Mutating a nanobody against an Actinomycetota YdhG-like domain-containing protein

Target, a YdhG-like domain-containing protein: MRMDKQAAALRDVLAKIDEMPDHERAMAERIHVIVTENIPEVVPKLMYGMPAYALNGKVVCFFQAASKFKTRYSTFGFEEQATLDDGAMWPTSFALTEMTAEVADRITSLVRKAVS

Starting nanobody: EVQLVESGGGVVQPGGSLRLSCAASGFTFSDYAMYWYRQAAGIERELIAAITSSGLTVYVDSVKGRFTISRDNSENTMYLQMNSLRAEDTGLYYCARYNRSEDGFGPVTLDNFSWGQGTLVTVSS

Here is the predicted structure of the unmutated complex.
Amino acid sequence: MRMDKQAAALRDVLAKIDEMPDHERAMAERIHVIVTENIPEVVPKLMYGMPAYALNGKVVCFFQAASKFKTRYSTFGFEEQATLDDGAMWPTSFALTEMTAEVADRITSLVRKAVS
Amino acid sequence: EVQLVESGGGVVQPGGSLRLSCAASGFTFSDYAMYWYRQAAGIERELIAAITSSGLTVYVDSVKGRFTISRDNSENTMYLQMNSLRAEDTGLYYCARYNRSEDGFGPVTLDNFSWGQGTLVTVSS
């Protein structure tokens, strides 16, 4: 993706975050900061209208807002390339209802592991 | 009606600085993310910086470390401090606000933004 295409993709992500209700917008913003600060080469983009974060052209993780998808919780999830392997079974998606400091720390640890 | 008015453009030498302002009216400014776009001759407008309603700032790589976006919600004004200007920074600078879709699934296109008139920045020796 050329630099102008990355700028357009970033615009799209920010616009969709801007549309979210206040609580979900705050969570999405915090995730955006965590992911972009911990994966400097990550490219924000939309995946089915959700903020997503791609590395080398493949989505690593995404945020699914509860209000947009009419679910009882939002989701922070990881795609196939995330290196979260731990034995024969490991979690790849997480329900979010509140962005506490503890939740933000857990997401930071997961994001770092996902690209290590 | 949404109105956005940019000011502060001008002619400056490479390495110089300029500060752009965007005065907003017709909406609750503090509730919205605000954006700076740049349009060089012959190309589409491109995002260069954004600031969310909570004050989170986001920049494209080409301006990181040189440009600083800020907002003053009490004055309904957004700013762009531009330092270390280069010839490639020449262009028409627009402030923008995204026009939120009702269901959240609408596409994001340039037509989905409200725009100011632009302020011209020329960087030349």
């Amino acid at each position: 993706m050329r630099m102008d295409k990355q700028a357009a993709a970033l615009r799209d992500v920010l616009a969709k975050i801007d549309e979210m209700p206040d609580h979900e917008r705050a969570m999405a913003e915090r995730i955006h900061v965590i992911v972009t600060e911990n994966i400097p080469e990550v490219v924000p983009k939309l995946m089915y209208g959700m903020p997503a974060y791609a590395l080398n052209g493949k989505v690593v993780c995404f945020f699914q807002a509860a209000s947009k998808f009419k679910t009882r919780y939002s989701t922070f999830g990881f795609e196939e390339q995330a290196t979260l392997d731990d034995g024969a079974m490991w979690p790849t998606s997480f329900a979010l209802t509140e962005m506490t400091a503890e939740v933000a720390d857990r997401i930071t640890s997961l994001v770092r592991k996902a690209v290590s | 009606e949404v109105q956005l008015v940019e000011s502060g453009g001008g002619v400056v030498q490479p390495g110089g600085s300029l500060r752009l302002s965007c005065a907003a009216s017709g909406f609750t400014f503090s509730d919205y993310a605000m954006y700076w776009y740049r349009q060089a001759a012959g190309i589409e407008r491109e995002l260069i910086a954004a600031i969310t309603s909570s004050g989170l700032t986001v920049y494209v790589d080409s301006v990181k470390g040189r440009f600083t976006i800020s907002r003053d919600n009490s004055e309904n004004t957004m700013y762009l401090q531009m330092n270390s200007l280069r010839a490639e920074d020449t262009g028409l600078y627009y402030c923008a606000r995204y026009n939120r879709s009702e269901d959240g699934f609408g596409p994001v296109t340039l037509d989905n933004f409200s725009w100011g008139q632009g302020t011209l920045v020329t960087v030349s020796s």

All structures here are computer models of the target and binder together, and every binding outcome is a prediction drawn from them.

Trial 1. What do you expect Y98V+F105E, both in the binder's CDR3, to do to target engagement?

Prediction: Probably much weaker engagement, so the starting nanobody remains the working design. Binder Tyr98 lies against target Ala15 and Glu19 and hydrogen-bonds to Glu19, whereas valine reaches only Ala15. Binder Arg100 and Ser101 also lose Glu19. At position 105, packing against target Lys68 and Phe69 gives way to a salt bridge with Lys68, apparently too little compensation.

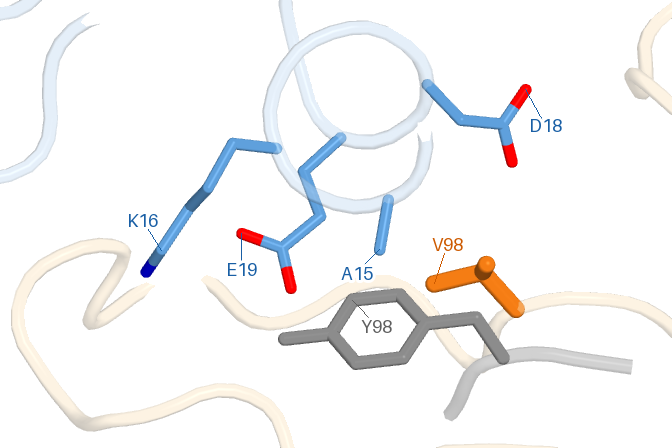
Y98V beside target Ala15, Lys16, Asp18 and Glu19, with the old side chain gray, the new one orange and target residues blue. These views use one predicted model apiece and draw its polar contacts as dashes; a bond that most other predictions lack is treated as absent in the text.

Trial 2. Is Y59F+L110P, in CDR2 and CDR3, an improvement on the working design or a regression?

Prediction: Neither; it performs about on par and is not kept. Binder Tyr59 only grazes target Leu10, and phenylalanine makes no steady contact. Position 110 brushes target Arg11 as either leucine or proline, so there seems little to lose at either site.

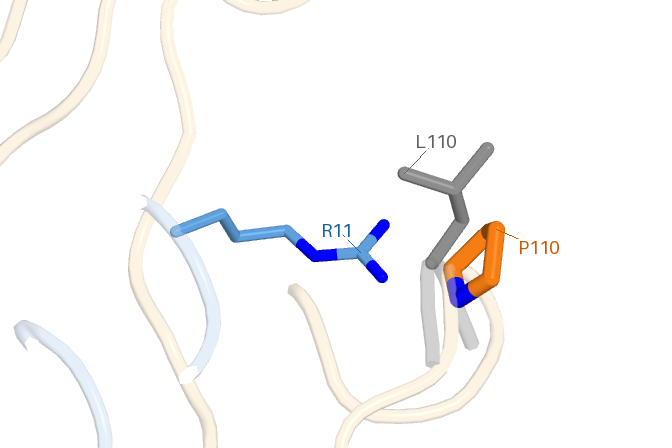
L110P beside target Arg11.

Trial 3. With R100K+F105D in CDR3, does the binder become less sticky toward the target?

Prediction: Yes, less sticky. Binder Arg100 forms a salt bridge with target Asp18 and hydrogen-bonds to its backbone. Lysine keeps the charge and packing but makes neither bond, perhaps because it lacks arginine's broad, forked tip. Binder Asp105 only skims target Lys16 and Lys68, giving up the aromatic packing. Either loss could matter in this design.

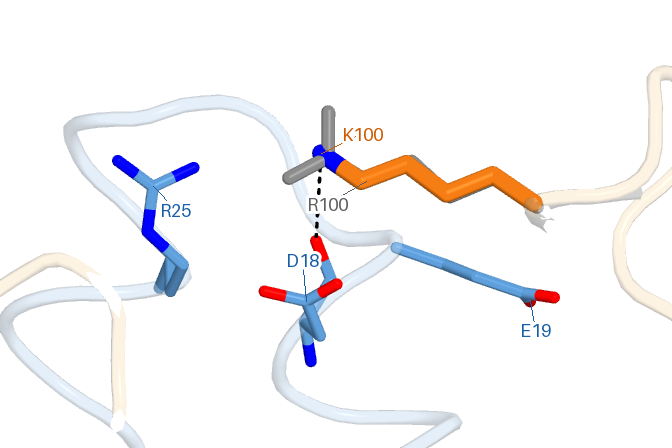
R100K with target Asp18, Glu19 and Arg25.

Trial 4. How will Y32R+V108I+F113L, spanning CDR1 and CDR3, affect target engagement?

Prediction: Probably far weaker engagement. Binder Arg32 gains a salt bridge to target Asp18 while binder Arg100 loses its own, suggesting competition. Target Arg11 loses both its hydrogen bond from the backbone of binder residue 108 and its packing with Phe113. The bond between binder Tyr98 and target Glu19 also goes, and no single mutation can be blamed.

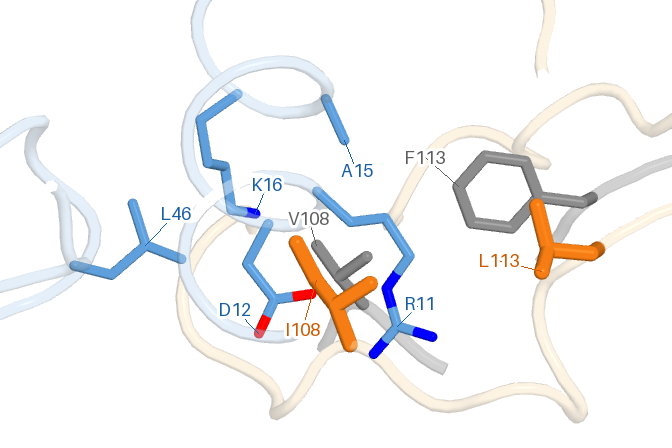
V108I and F113L with target Arg11, Asp12, Ala15 and Lys16.

Trial 5. For binding, is D31L+L56K+R100Y, with a mutation in each CDR, a step forward or back?

Prediction: A large step back. The model cannot place this binder reliably, so only the old contacts offer clues. Binder Asp31 has no steady partner, but Leu56 rests against target Glu29 and Val33, and Arg100 bonds to target Asp18. Lysine may suit the nonpolar Val33 poorly, and tyrosine cannot form a salt bridge.

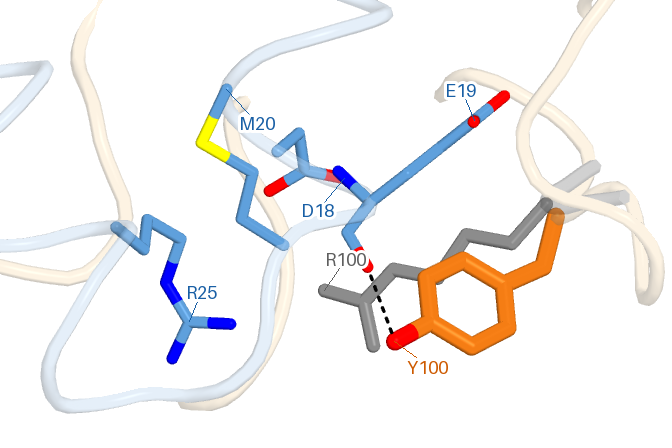
R100Y with target Asp18, Glu19, Met20 and Arg25.

Trial 6. Does Y32N+L56W+S101Y, again touching each CDR, make the binder less sticky?

Prediction: No, it becomes stickier, and this is now the working design. Binder Trp56 keeps leucine's contacts with target Glu29 and Val33 and extends to Leu14 and His32, although binder Tyr35 loses Leu14. Binder Tyr101 retains only the backbone hydrogen bond to target Glu19, and position 32 stays marginal. The broad tryptophan ring is a plausible source of the gain, but it is not tested alone.

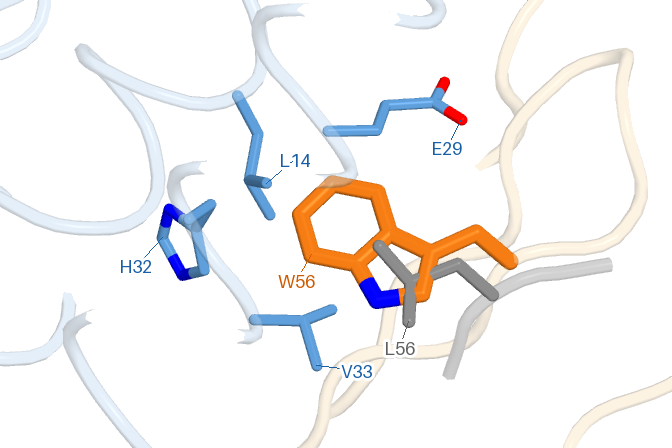
L56W with target Leu14, Glu29, His32 and Val33.

Trial 7. What consequence for engagement do you expect from A33V+R100L, in CDR1 and CDR3?

Prediction: Probably much weaker engagement. No dependable bound arrangement emerges. In the working design, binder Ala33 and Arg100 both hydrogen-bond to target Asp18. Leucine cannot supply arginine's polar bonds, and valine may be too short to find compensating contacts.

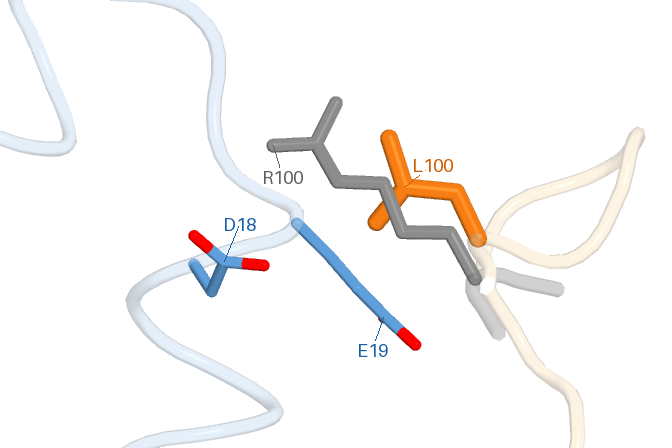
R100L beside target Asp18 and Glu19.

Trial 8. Does the CDR3 variant R100Y+G104Y improve on the working design or fall behind it?

Prediction: It falls far behind. Its position on the target is uncertain. Besides removing arginine's bonds to target Asp18, it replaces binder Gly104, whose backbone hydrogen-bonds to target Lys16 and Lys68. Glycine permits unusual backbone shapes, so tyrosine may distort the loop.

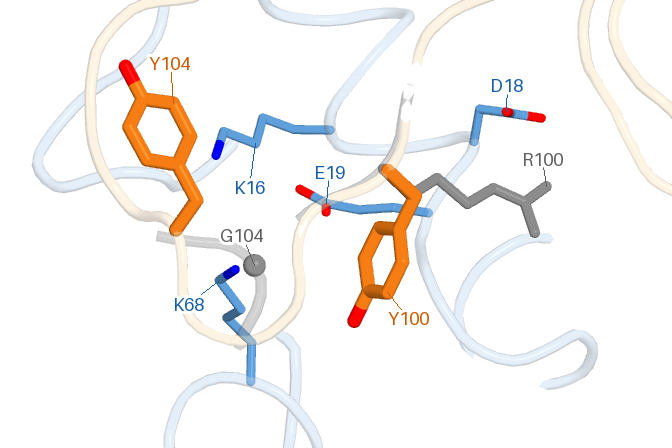
R100Y and G104Y with target Lys16, Asp18, Glu19 and Lys68.

Trial 9. Is the binder less sticky with T52H+V108K, in CDR2 and CDR3?

Prediction: Yes, far less sticky. The modeled complex is too uncertain to show new contacts. Binder Thr52 hydrogen-bonds to target Glu29, while binder Val108 nestles among target Arg11, Asp12, Ala15 and Lys16. A long, positive lysine might be crowded there or repelled by Arg11 and Lys16, and histidine may not fit threonine's space.

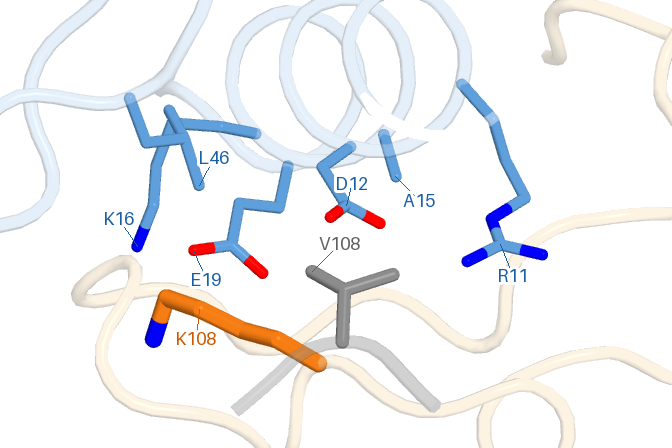
V108K among target Arg11, Asp12, Ala15 and Lys16.

Trial 10. What happens to engagement with N32Y+A50F+Y98E, spread across the CDRs?

Prediction: Probably little change, and the working design stays. Binder Glu98 trades tyrosine's contacts for a salt bridge with target Lys16, close to the like charge of Glu19. Binder Phe50 presses against target Arg11, Leu14 and Ala15, where alanine hardly reaches Leu14, and position 32 remains peripheral. The whole binder shifts, its Thr52 moving from target Glu29 to Asp18. Gains and losses may cancel.

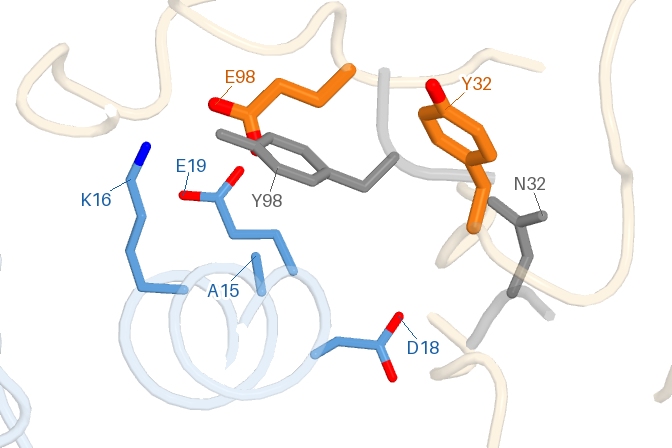
Y98E and N32Y with target Ala15, Lys16, Asp18 and Glu19.

Trial 11. In binding terms, is R100P+F105S in CDR3 an improvement or a regression?

Prediction: A regression. Binder Pro100 still touches target Glu19 but makes no bonds to Asp18, and binder Ser105 merely brushes target Lys16. Binder Trp56 also moves from target Leu14 and His32 toward Arg30. The loss at Asp18 may matter because no new contact there replaces it.

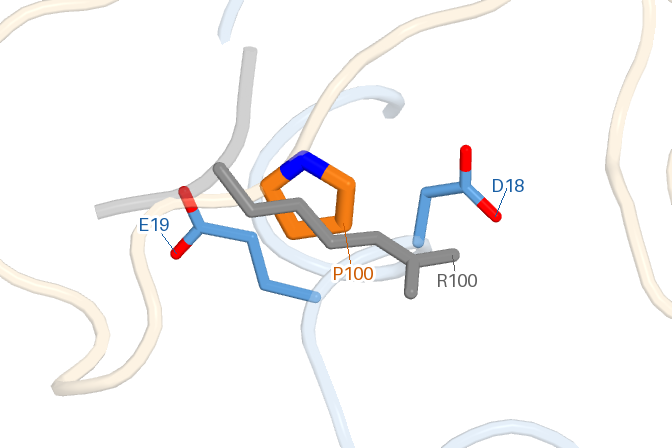
R100P beside target Asp18 and Glu19.

Trial 12. Does T52V+V58I in CDR2 cost the binder any stickiness?

Prediction: No, it becomes stickier, and both mutations join the working design. Binder Val52 still lies against target Glu29 without threonine's hydrogen bond, and neighboring binder Ser53 now bonds to that glutamate. Binder Ile58 covers target Leu10 and Leu14 as valine does, perhaps filling this nonpolar patch better. Binder Tyr35 regains Leu14, while Trp56 loses target Leu14, Glu29 and His32, so the contacts give no single explanation.

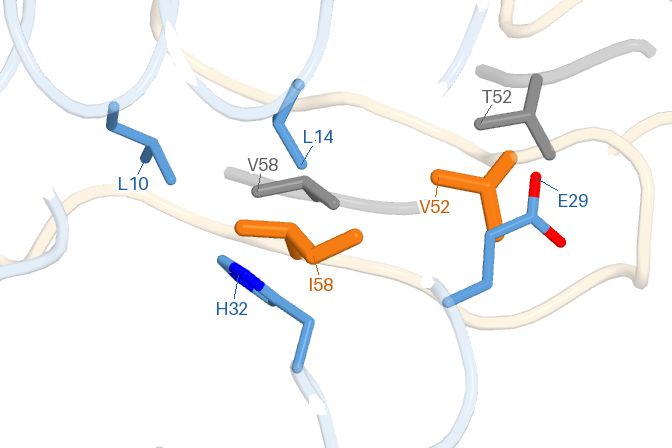
V58I and T52V with target Leu10, Leu14, Glu29 and His32.

Trial 13. How should engagement respond to A50G+R100S, in CDR2 and CDR3?

Prediction: It probably weakens greatly. Binder Ser100 touches target Glu19 but leaves Asp18, which also loses its packing with binder Ala33. Binder Gly50 gives up a faint contact with target Leu14, and Ser53 loses its bonds to target Glu29. The disturbance appears to spread across the binder's loops.

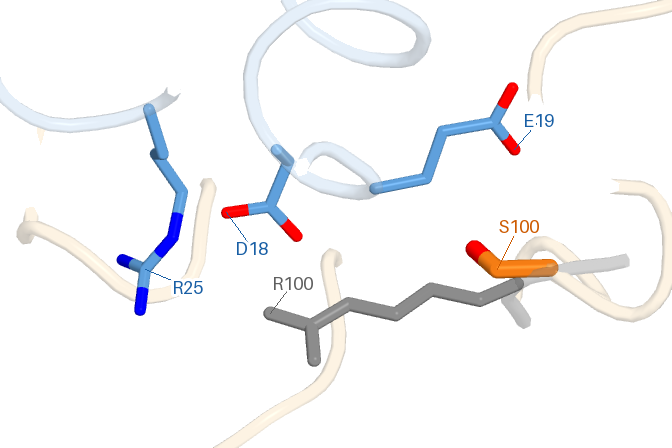
R100S with target Asp18, Glu19 and Arg25.

Trial 14. Is W56I+F113Q, in CDR2 and CDR3, better or worse at binding than the working design?

Prediction: Far worse. The model finds no trustworthy placement. Binder Trp56 normally rests on target Arg30 and Val33, and binder Phe113 on target Arg11. Aromatic rings offer flat surfaces that suit arginine side chains, so removing both may loosen separate parts of the interface.

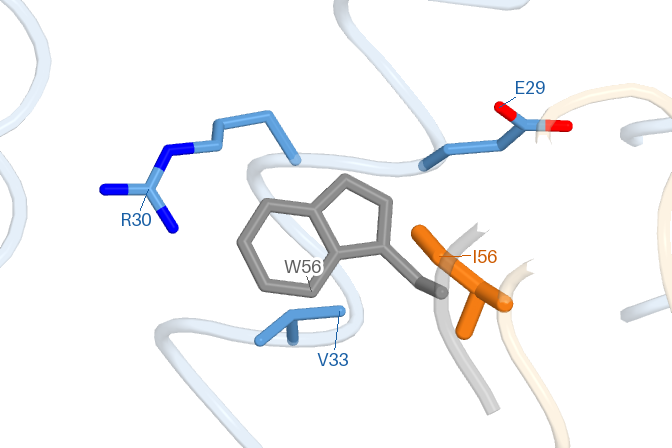
W56I with target Glu29, Arg30 and Val33.

Trial 15. With A33F+E102R, in CDR1 and CDR3, does the binder turn less sticky?

Prediction: No, stickier, and it becomes the working design. Binder Phe33 loses alanine's backbone hydrogen bond to target Asp18 but spreads across Ile17, Asp18, Arg25 and Glu29. Binder Tyr35 now hydrogen-bonds to Asp18 and Tyr98 packs against it, though Ser53 loses its bonds to target Arg25 and Glu29. Binder Arg102 just reaches target Glu19, where glutamate has no steady contact. Wider packing seems the likelier cause, but the charge reversal near an acidic patch may contribute.

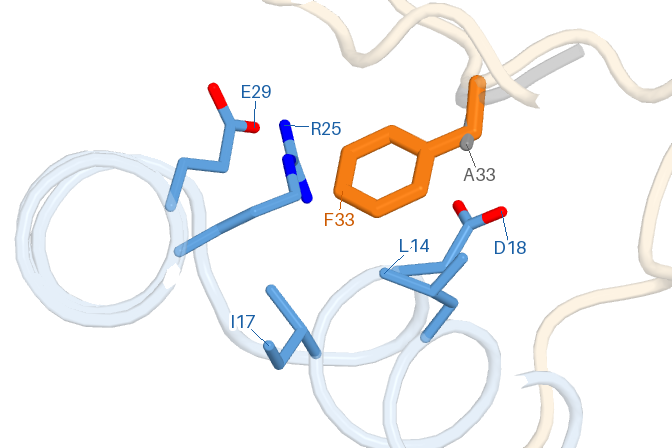
A33F with target Leu14, Ile17, Asp18, Arg25 and Glu29.

Trial 16. What effect on engagement do you expect from R100P+F105D in CDR3?

Prediction: Probably about none, and the variant is not kept. Binder Pro100 again retains only target Glu19. Binder Phe105 by now scarcely meets target Lys16, so little is lost when aspartate makes no contact. The contrast with trial 11 suggests that binder Phe33, Tyr35 and Tyr98 now cover target Asp18 well enough to make Arg100 less important, although the mutation at 105 also differs.

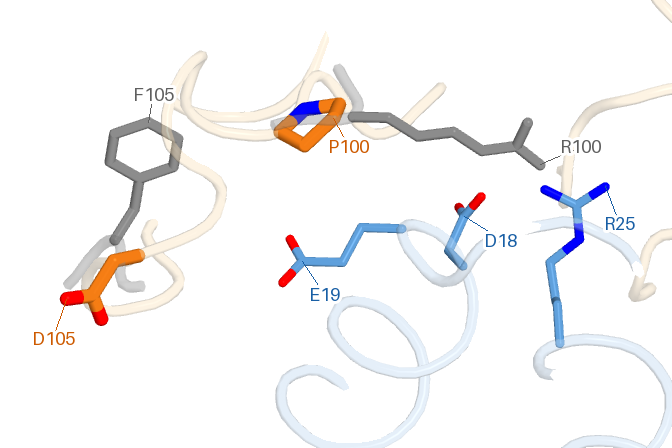
R100P and F105D with target Asp18, Glu19 and Arg25.

The best design overall comes from trial 15 and carries Y32N+A33F+T52V+L56W+V58I+S101Y+E102R. It is predicted to bind far better than the start, with a confidently modeled interface.

Final nanobody: EVQLVESGGGVVQPGGSLRLSCAASGFTFSDNFMYWYRQAAGIERELIAAIVSSGWTIYVDSVKGRFTISRDNSENTMYLQMNSLRAEDTGLYYCARYNRYRDGFGPVTLDNFSWGQGTLVTVSS

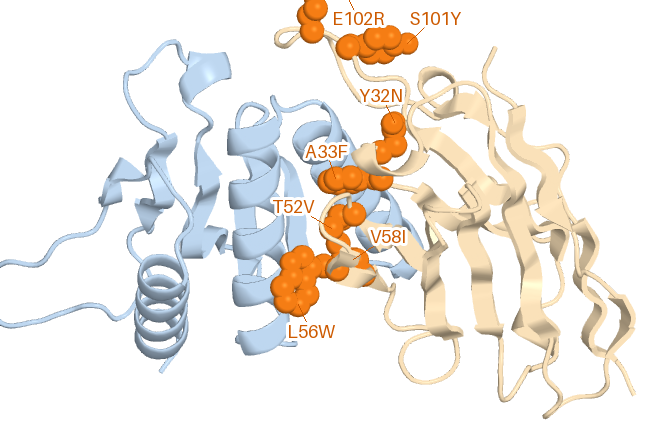
The final complex, with the target pale blue, the binder pale orange and side chains that differ from the start as orange spheres.

The predictions favor a binder that covers this target's helices with aromatic and nonpolar side chains while bonding to their acidic residues. That means large rings at binder positions 33 and 56 and branched nonpolar residues at 52 and 58, although each arrives alongside other mutations. Binder Tyr37, Leu47, Val108 and Phe113 surround target Arg11, and binder Ile58 covers target Leu10 and Leu14. The hydrogen-bond donors are binder Tyr35 and Arg100 for target Asp18, binder Tyr98 for target Glu19, and binder Ser54 for target Glu29.

The predictions disfavor combinations that remove the rings at binder positions 56 and 113, enlarge Val108, put a bulky residue at Gly104, or shorten Tyr98 without new packing elsewhere. They also favor keeping Arg100, whose replacement is tolerated only once target Asp18 has additional partners. A new salt bridge is no assurance of better predicted binding when existing packing and hydrogen bonds are lost along the way.